Interviewer: What chemical problem does this site on a bacterial Smr domain-containing protein pose?

Designer: It mixes an acidic helix, exposed hydrophobic side chains and glycine-rich loops, so an antibody must cover greasy patches while satisfying nearby charges and backbone groups. Every structure here is modelled, and every verdict on binding is a prediction, not a measurement.

Interviewer: The target sequence is MDLHTFAPRDLPDVVRDYLEECVTHGFREVRLIHGRGTGTQRRIVRSVLTGNPLVESFADAPPERGGWGATVVRLREGPHTAHKDR

The starting Fv is VH: EVQLQESGTELVKPGASVKISCKASGYNSKFDTDHWVKQRPEQGLEWIGYIFYKRGTAKYNEKFKVKATLTADQSSSTAYMQLNSLTSEDSAVYFCKRQLFLPDFHEYWGQGTTLTVSS VL: DIELTQSPSSLSASLGGKVTITCKASQDKESTYGWYQHKPGKGPRLLIHYVSEQQPGIPSRFRGSGSGRDYSFSISNLEGGDIATYYCLQEFLTNTFGGGTKLEIK

Structure prediction before any mutation:
Amino acid sequence: MDLHTFAPRDLPDVVRDYLEECVTHGFREVRLIHGRGTGTQRRIVRSVLTGNPLVESFADAPPERGGWGATVVRLREGPHTAHKDR
Amino acid sequence: EVQLQESGTELVKPGASVKISCKASGYNSKFDTDHWVKQRPEQGLEWIGYIFYKRGTAKYNEKFKVKATLTADQSSSTAYMQLNSLTSEDSAVYFCKRQLFLPDFHEYWGQGTTLTVSS
Amino acid sequence: DIELTQSPSSLSASLGGKVTITCKASQDKESTYGWYQHKPGKGPRLLIHYVSEQQPGIPSRFRGSGSGRDYSFSISNLEGGDIATYYCLQEFLTNTFGGGTKLEIK
């Protein structure tokens, strides 16, 4: 998900809501794109991820997927069915 | 295979208002954003603003803050842009772009709405 | 707020050649950068997202790179179908297009 369109004060709620929706859809891994600049958005995003019970782990993206300008998040499996798309 | 259908070509008089629509078929998500872009041959592309369906909130390029009003109806997957106090400088092609919720980055573009402001 | 200077405004090149287009931001912000192809009668087409990430179906001869305030986009092995106007886009809270680069192939 690209986070650049959201103001910093909205990022925590947007990220939490997005992760809930992703777990409901059975996604196990998602990428949050926040950018490189001053690292302010990155710190906000990672603070939310640290406290979120849906998050198994997170790390900077590989260089080909954004490096430290993006965060790859592994999600715990939700109570719903794993996949709906086929 | 989301497809965006914009409202058709408009011919309007100076001082009037117009409302352009952008409807997605076969897809509906509250986490999408809809963006609007103005294209004039000499000016290139200009970003107008976006609307975030989940919150109903819009963000604008300062140049368009008074000119444009963005709204959305999430239940019909339709975004709207109203342009006010039309002048000849508003004559352009207007594109909508939908950025999708999905984990991979995906966007779709409408084919454009041609607006002609003429006396 | 952010000024985005795209250079050059036009290019002329030969089939099979290579061109490079640059964008320079007035400030180093927590931004992402994309590159678009625009042909008359069609909507813009995203080629490169997040500085260097090619969109699905985009050939590897389209490349993006950059950091800080300085970003570039190149097309190698030019084909006739590459005749278009190319735009960089900076995304940070609001979005800004570069002025565009018209590519002609002789």

Numbering is sequential along each chain. Antibody residues carry VH or VL, and unmarked residues are the target's. What does VH F31Y/L102M do in the first round?

Designer: VH F31 lies against D17, Y18 and E21, while VH L102 grazes Y18. Predicted binding is essentially unchanged, so the starting design stays. The tyrosine loses Y18 and the methionine reaches F27, perhaps an even trade.

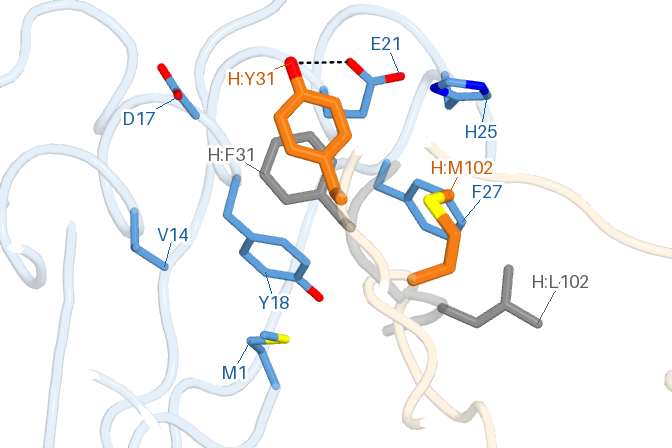
VH F31Y/L102M near D17, Y18, E21 and F27, with old side chains gray, new ones orange and target residues blue. In every panel, a dashed line is a polar contact in that particular model; the discussion ignores those that don't recur across predictions.

Interviewer: And VL H49Y/E53Q?

Designer: Framework residue VL H49 hydrogen-bonds to D2, and VL E53 in CDR-L2 forms a salt bridge with R31. Predicted affinity holds about level, and neither edit is kept. Both new residues hydrogen-bond to R31, and the glutamine also reaches E64 and R65, which may offset the lost pairings.

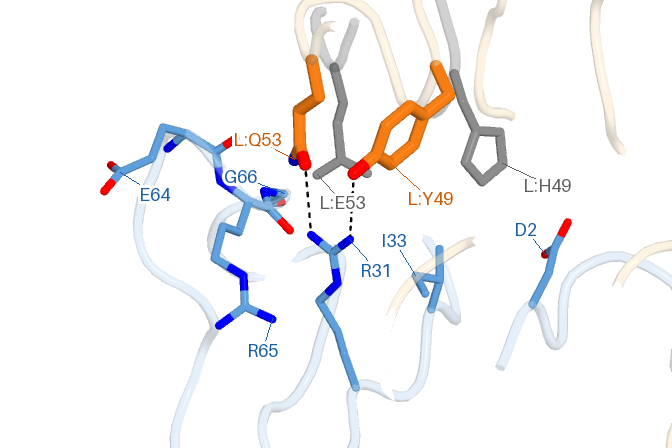
VL H49Y/E53Q beside D2, R31, E64 and R65.

Interviewer: What about VL E30Y, in CDR-L1?

Designer: The glutamate lies along R36 through Q41, hydrogen-bonding to the backbone of G39, T40 and Q41. The edit is predicted to weaken binding and is dropped. The tyrosine cannot be placed reliably, so any explanation is tentative, but a ring may poorly replace a carboxylate that accepts backbone hydrogen bonds.

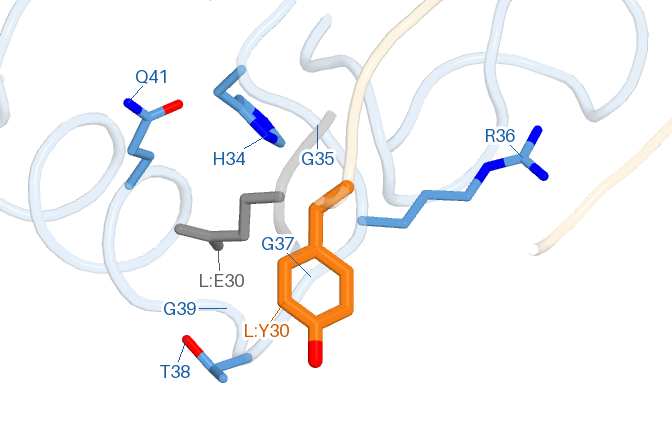
VL E30Y at the loop containing R36, G37, G39 and Q41.

Interviewer: Next is VL L93S, in CDR-L3.

Designer: The leucine makes a backbone-to-backbone hydrogen bond with H4. Predicted binding is greatly improved, making this the best design so far. Serine keeps that bond and contacts A7, while VH F31 gains M1 and VH F101 and VH L102 gain contacts with Y18. A smaller side chain probably lets both chains settle better.

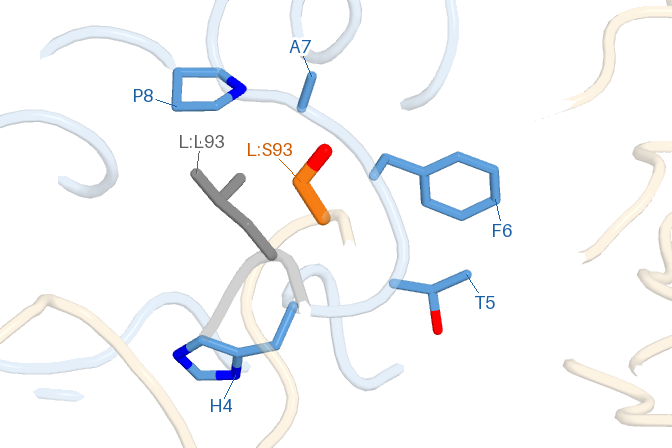
VL L93S beside H4 and A7.

Interviewer: With that serine in place, what about VH S29Y/R55W?

Designer: VH S29 in CDR-H1 brushes E21, and VH R55 in CDR-H2 touches D13 and pairs with D17. Predicted affinity rises, and both edits carry forward. The tyrosine rests on H25, while the tryptophan covers D10, D13 and V14 and hydrogen-bonds to D17. Broader coverage may outweigh the salt bridge, though this round cannot separate the edits.

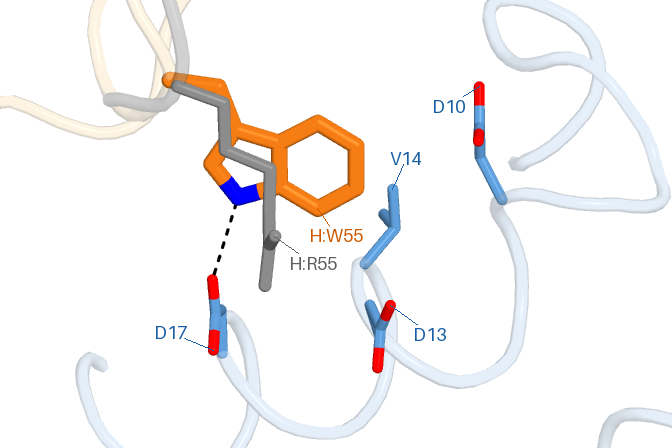
VH R55W among D10, D13, V14 and D17.

Interviewer: Then VH P103L with VL S93G?

Designer: The CDR-H3 proline sits against F27, and the serine contacts H4 and A7. Predicted binding is about the same, so neither is adopted. Leucine only skims F27. Glycine loses A7 but retains the H4 bond, which needs no side chain.

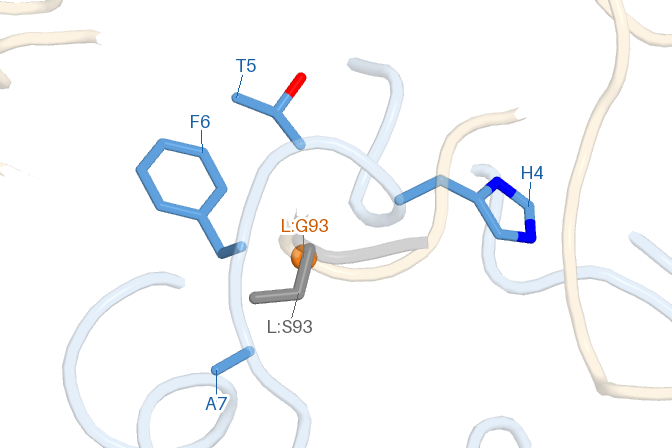
VL S93G near H4 and A7.

Interviewer: How about VH W55R with VL E30D?

Designer: The tryptophan spans D10 to D17, and the glutamate now contacts H4, G37 and T38. Predicted binding is reduced, and both are discarded. Arginine retains only a D17 salt bridge, while aspartate holds the T38 loop but loses H4. Either loss could be responsible.

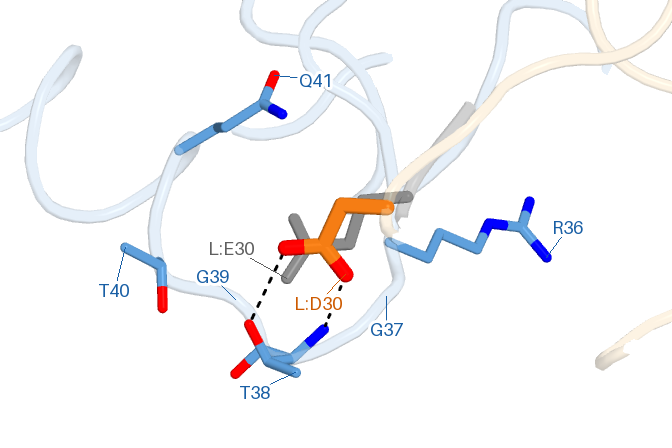
VL E30D beside G37, T38 and Q41.

Interviewer: And VH F52Y with VL S93T?

Designer: VH F52 in CDR-H2 leans on F6, and the serine still meets H4 and A7. Predicted affinity falls sharply, so the pair is rejected. Tyrosine keeps F6, threonine keeps H4 but loses A7, and CDR-H1 loses M1, V14 and H25. The added hydroxyl or methyl group may shift the fit.

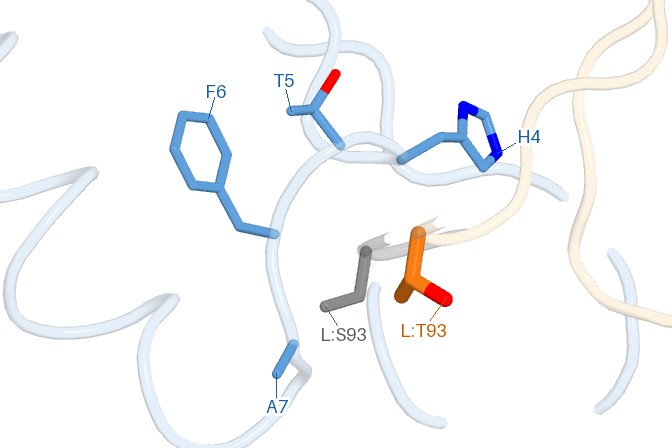
VL S93T next to H4 and A7.

Interviewer: What does VH W55R do alone?

Designer: It removes the ring covering D10, D13 and V14 and bonding to D17. This is predicted to weaken binding, so tryptophan stays. Arginine pairs with D17 but covers none of the others. Even on an acidic helix, a broad ring appears more useful here than an opposite charge.

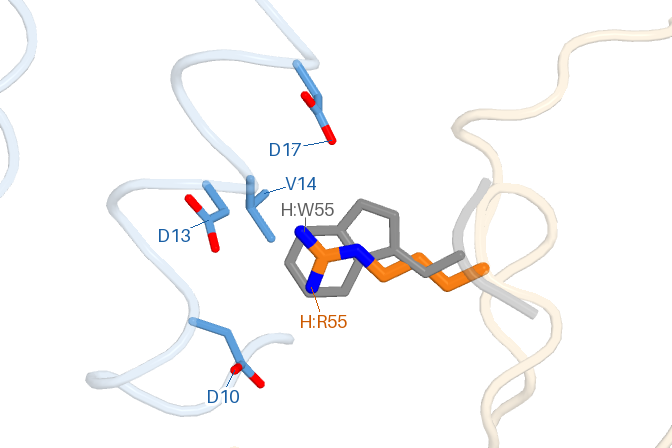
VH W55R facing D10, D13, V14 and D17.

Interviewer: Now VH F31L/Y50V/K54I with VL E91Q.

Designer: VH F31 touches M1, V14, D17, Y18 and E21. VH Y50 bonds to the T5 backbone, VH K54 pairs with E21, and VL E91 contacts H4 and T5 near the like-charged D2. The combination is far inferior by the score and is set aside. Leucine keeps only D17 and Y18, valine loses the T5 bond, and isoleucine loses the salt bridge. Those losses probably swamp any relief from the neutral glutamine.

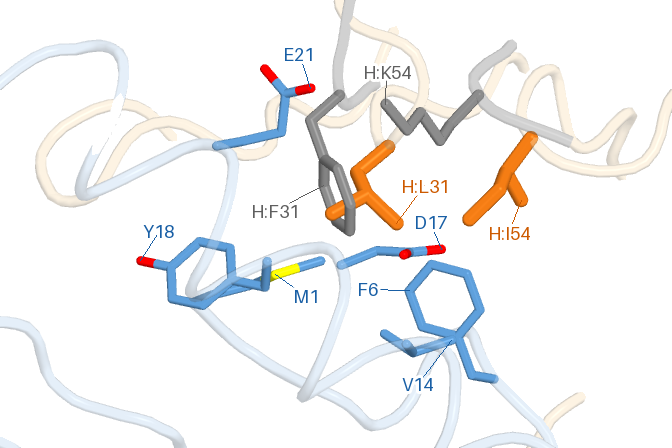
VH F31L/K54I near M1, V14, D17, Y18 and E21.

Interviewer: What about VH T57I?

Designer: This CDR-H2 threonine has no lasting contact with the target. Predicted binding is greatly reduced, and threonine stays. Isoleucine makes no stable contact either, and VH L102 loses its packing against Y18 and C22. Direct contacts don't explain this, though loop shape might.

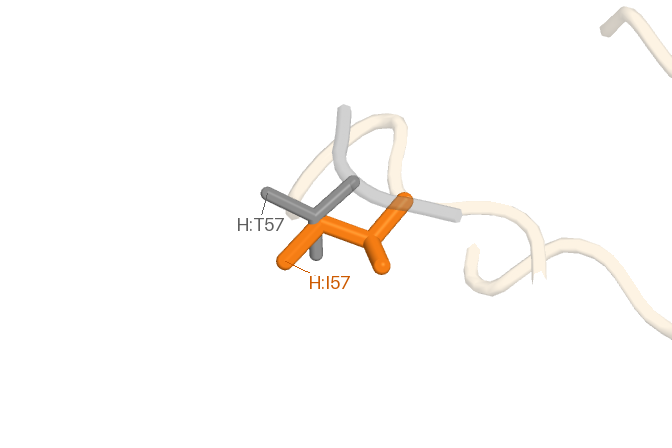
VH T57I, with no target residue close enough to draw.

Interviewer: Next, VH K30T/F101H/L102I with VL F92N.

Designer: VH K30 has no consistent partner. VH F101 touches M1 and T5 and bonds to Y18 through its backbone, VH L102 covers Y18, E21, C22 and F27, and VL F92 touches P8. Predicted binding is improved, and all four enter the best design so far. Threonine adds side-chain and backbone hydrogen bonds to E21, histidine keeps M1 and Y18, isoleucine preserves the leucine's contacts, and asparagine grazes H4. The E21 bonds may help, but no edit is isolated.

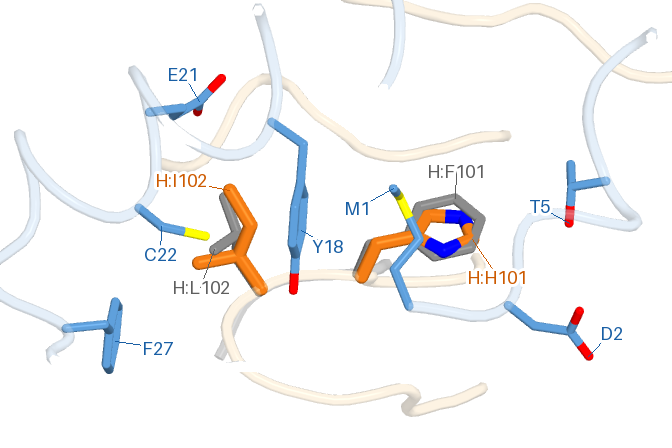
VH F101H/L102I against M1, Y18, E21, C22 and F27.

Interviewer: From there, VH W55R/P103L with VL E30D/E91Y?

Designer: The tryptophan covers its helical patch, and the proline touches F27 and bonds to Y18 through its backbone. VL E30 holds H4, G35 and G37, while VL E91 skims H4 and T5. Predicted affinity falls, and none is kept. Arginine pairs with D13 and D17 and tyrosine bonds to D2, but leucine disengages and aspartate loses H4. The new polar contacts apparently cannot repay the losses.

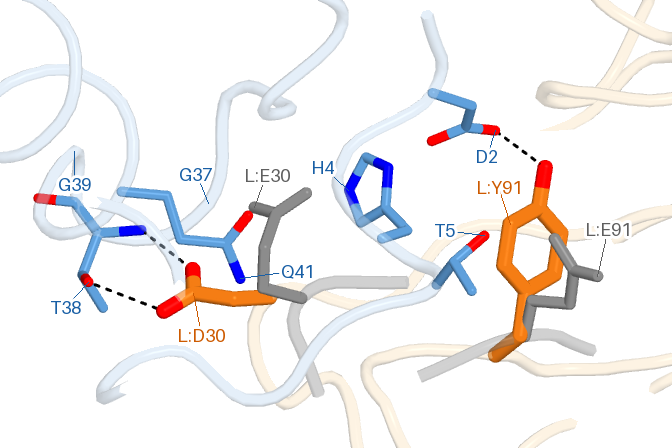
VL E30D/E91Y near D2, H4, G37 and T38.

Interviewer: And VH F31V/F105D?

Designer: VH F31 contacts M1, V14, D17 and Y18, whereas VH F105 in CDR-H3 has no regular partner. The pair is predicted to weaken binding greatly and is dropped. Valine loses V14 and D17 while gaining E21, and aspartate finds no partner. Reduced coverage or a disturbed CDR-H3 could be responsible.

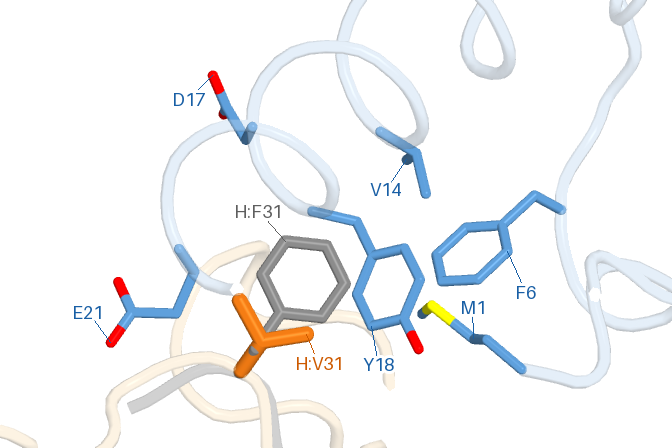
VH F31V among M1, V14, D17, Y18 and E21.

Interviewer: What about VH W55R alone in this background?

Designer: The tryptophan still covers D10, D13 and V14 and bonds to D17. Predicted binding is reduced, so it stays. Arginine again offers only the D17 salt bridge, reinforcing the inference that coverage matters.

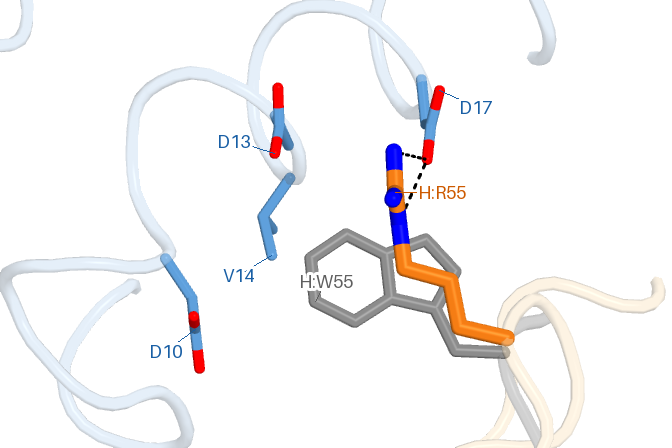
VH W55R alongside D10, D13, V14 and D17.

Interviewer: And VH P103W?

Designer: The proline contacts F27 and Y18. The edit is inferior by the score and is not kept. Tryptophan retains F27 but loses the Y18 bond, and VH Y29 loses F27. The large ring may crowd its neighbours, given that leucine was tolerated in one earlier pairing.

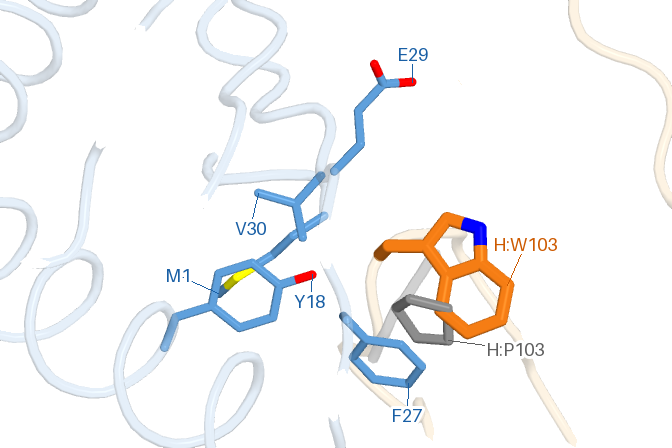
VH P103W near Y18 and F27.

Interviewer: What happens with VH F31V/F52Y?

Designer: VH F31 bridges M1 and the helix, and VH F52 rests on F6. Predicted affinity falls steeply, and both are rejected. Valine loses M1 and V14, tyrosine leaves F6 for V14 and D17, and VH Y50 loses T5. The hold on the target's N-terminal loop seems to slip, though neither edit is tested alone.

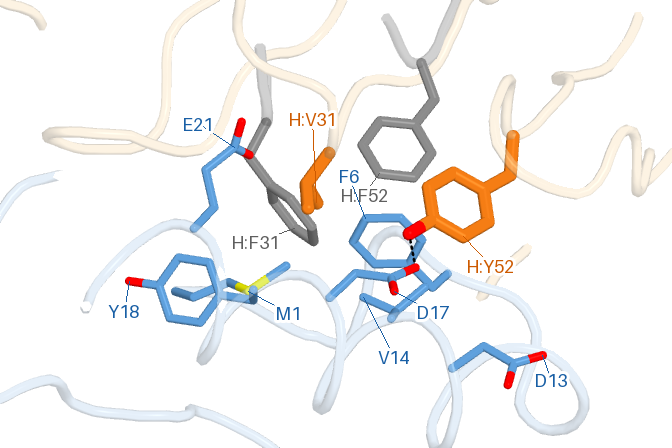
VH F31V/F52Y near M1, F6, V14 and D17.

Interviewer: Which design is best overall?

Designer: The one carrying VH S29Y/K30T/R55W/F101H/L102I and VL F92N/L93S. Its modelled interface is confident, and predicted binding is greatly improved over the start.

Its sequence is VH: EVQLQESGTELVKPGASVKISCKASGYNYTFDTDHWVKQRPEQGLEWIGYIFYKWGTAKYNEKFKVKATLTADQSSSTAYMQLNSLTSEDSAVYFCKRQLHIPDFHEYWGQGTTLTVSS VL: DIELTQSPSSLSASLGGKVTITCKASQDKESTYGWYQHKPGKGPRLLIHYVSEQQPGIPSRFRGSGSGRDYSFSISNLEGGDIATYYCLQENSTNTFGGGTKLEIK

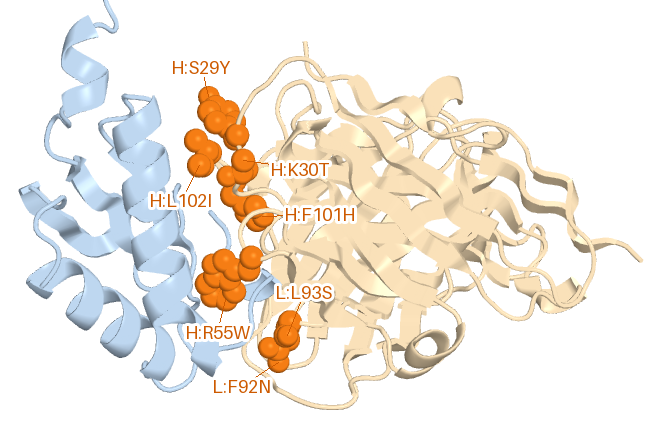
The final complex, with the target pale blue, the binder pale orange and side chains that differ from the start as orange spheres.

Interviewer: So what does this target want from a binder?

Designer: The predictions favor tryptophan at VH 55 over D10, D13 and V14, and a small residue at VL 93, where the backbone bonds to H4. With less certainty, they favor aromatics at VH 29, 31, 50 and 52, covering H25, the helix and the N-terminal loop. VH 102 suits an aliphatic side chain against Y18, C22 and F27, with proline beside it at VH 103. Polar contacts complete the modelled interface: VH T30 and VH K54 with E21, VH H101's backbone with Y18, and VL E30 with H4 and G37.

They disfavor arginine at VH 55, tyrosine at VL 30, tryptophan at VH 103 and isoleucine at VH 57. Shrinking VH F31 or adding a hydroxyl to VH F52 also looks risky, although those edits appear only in combinations.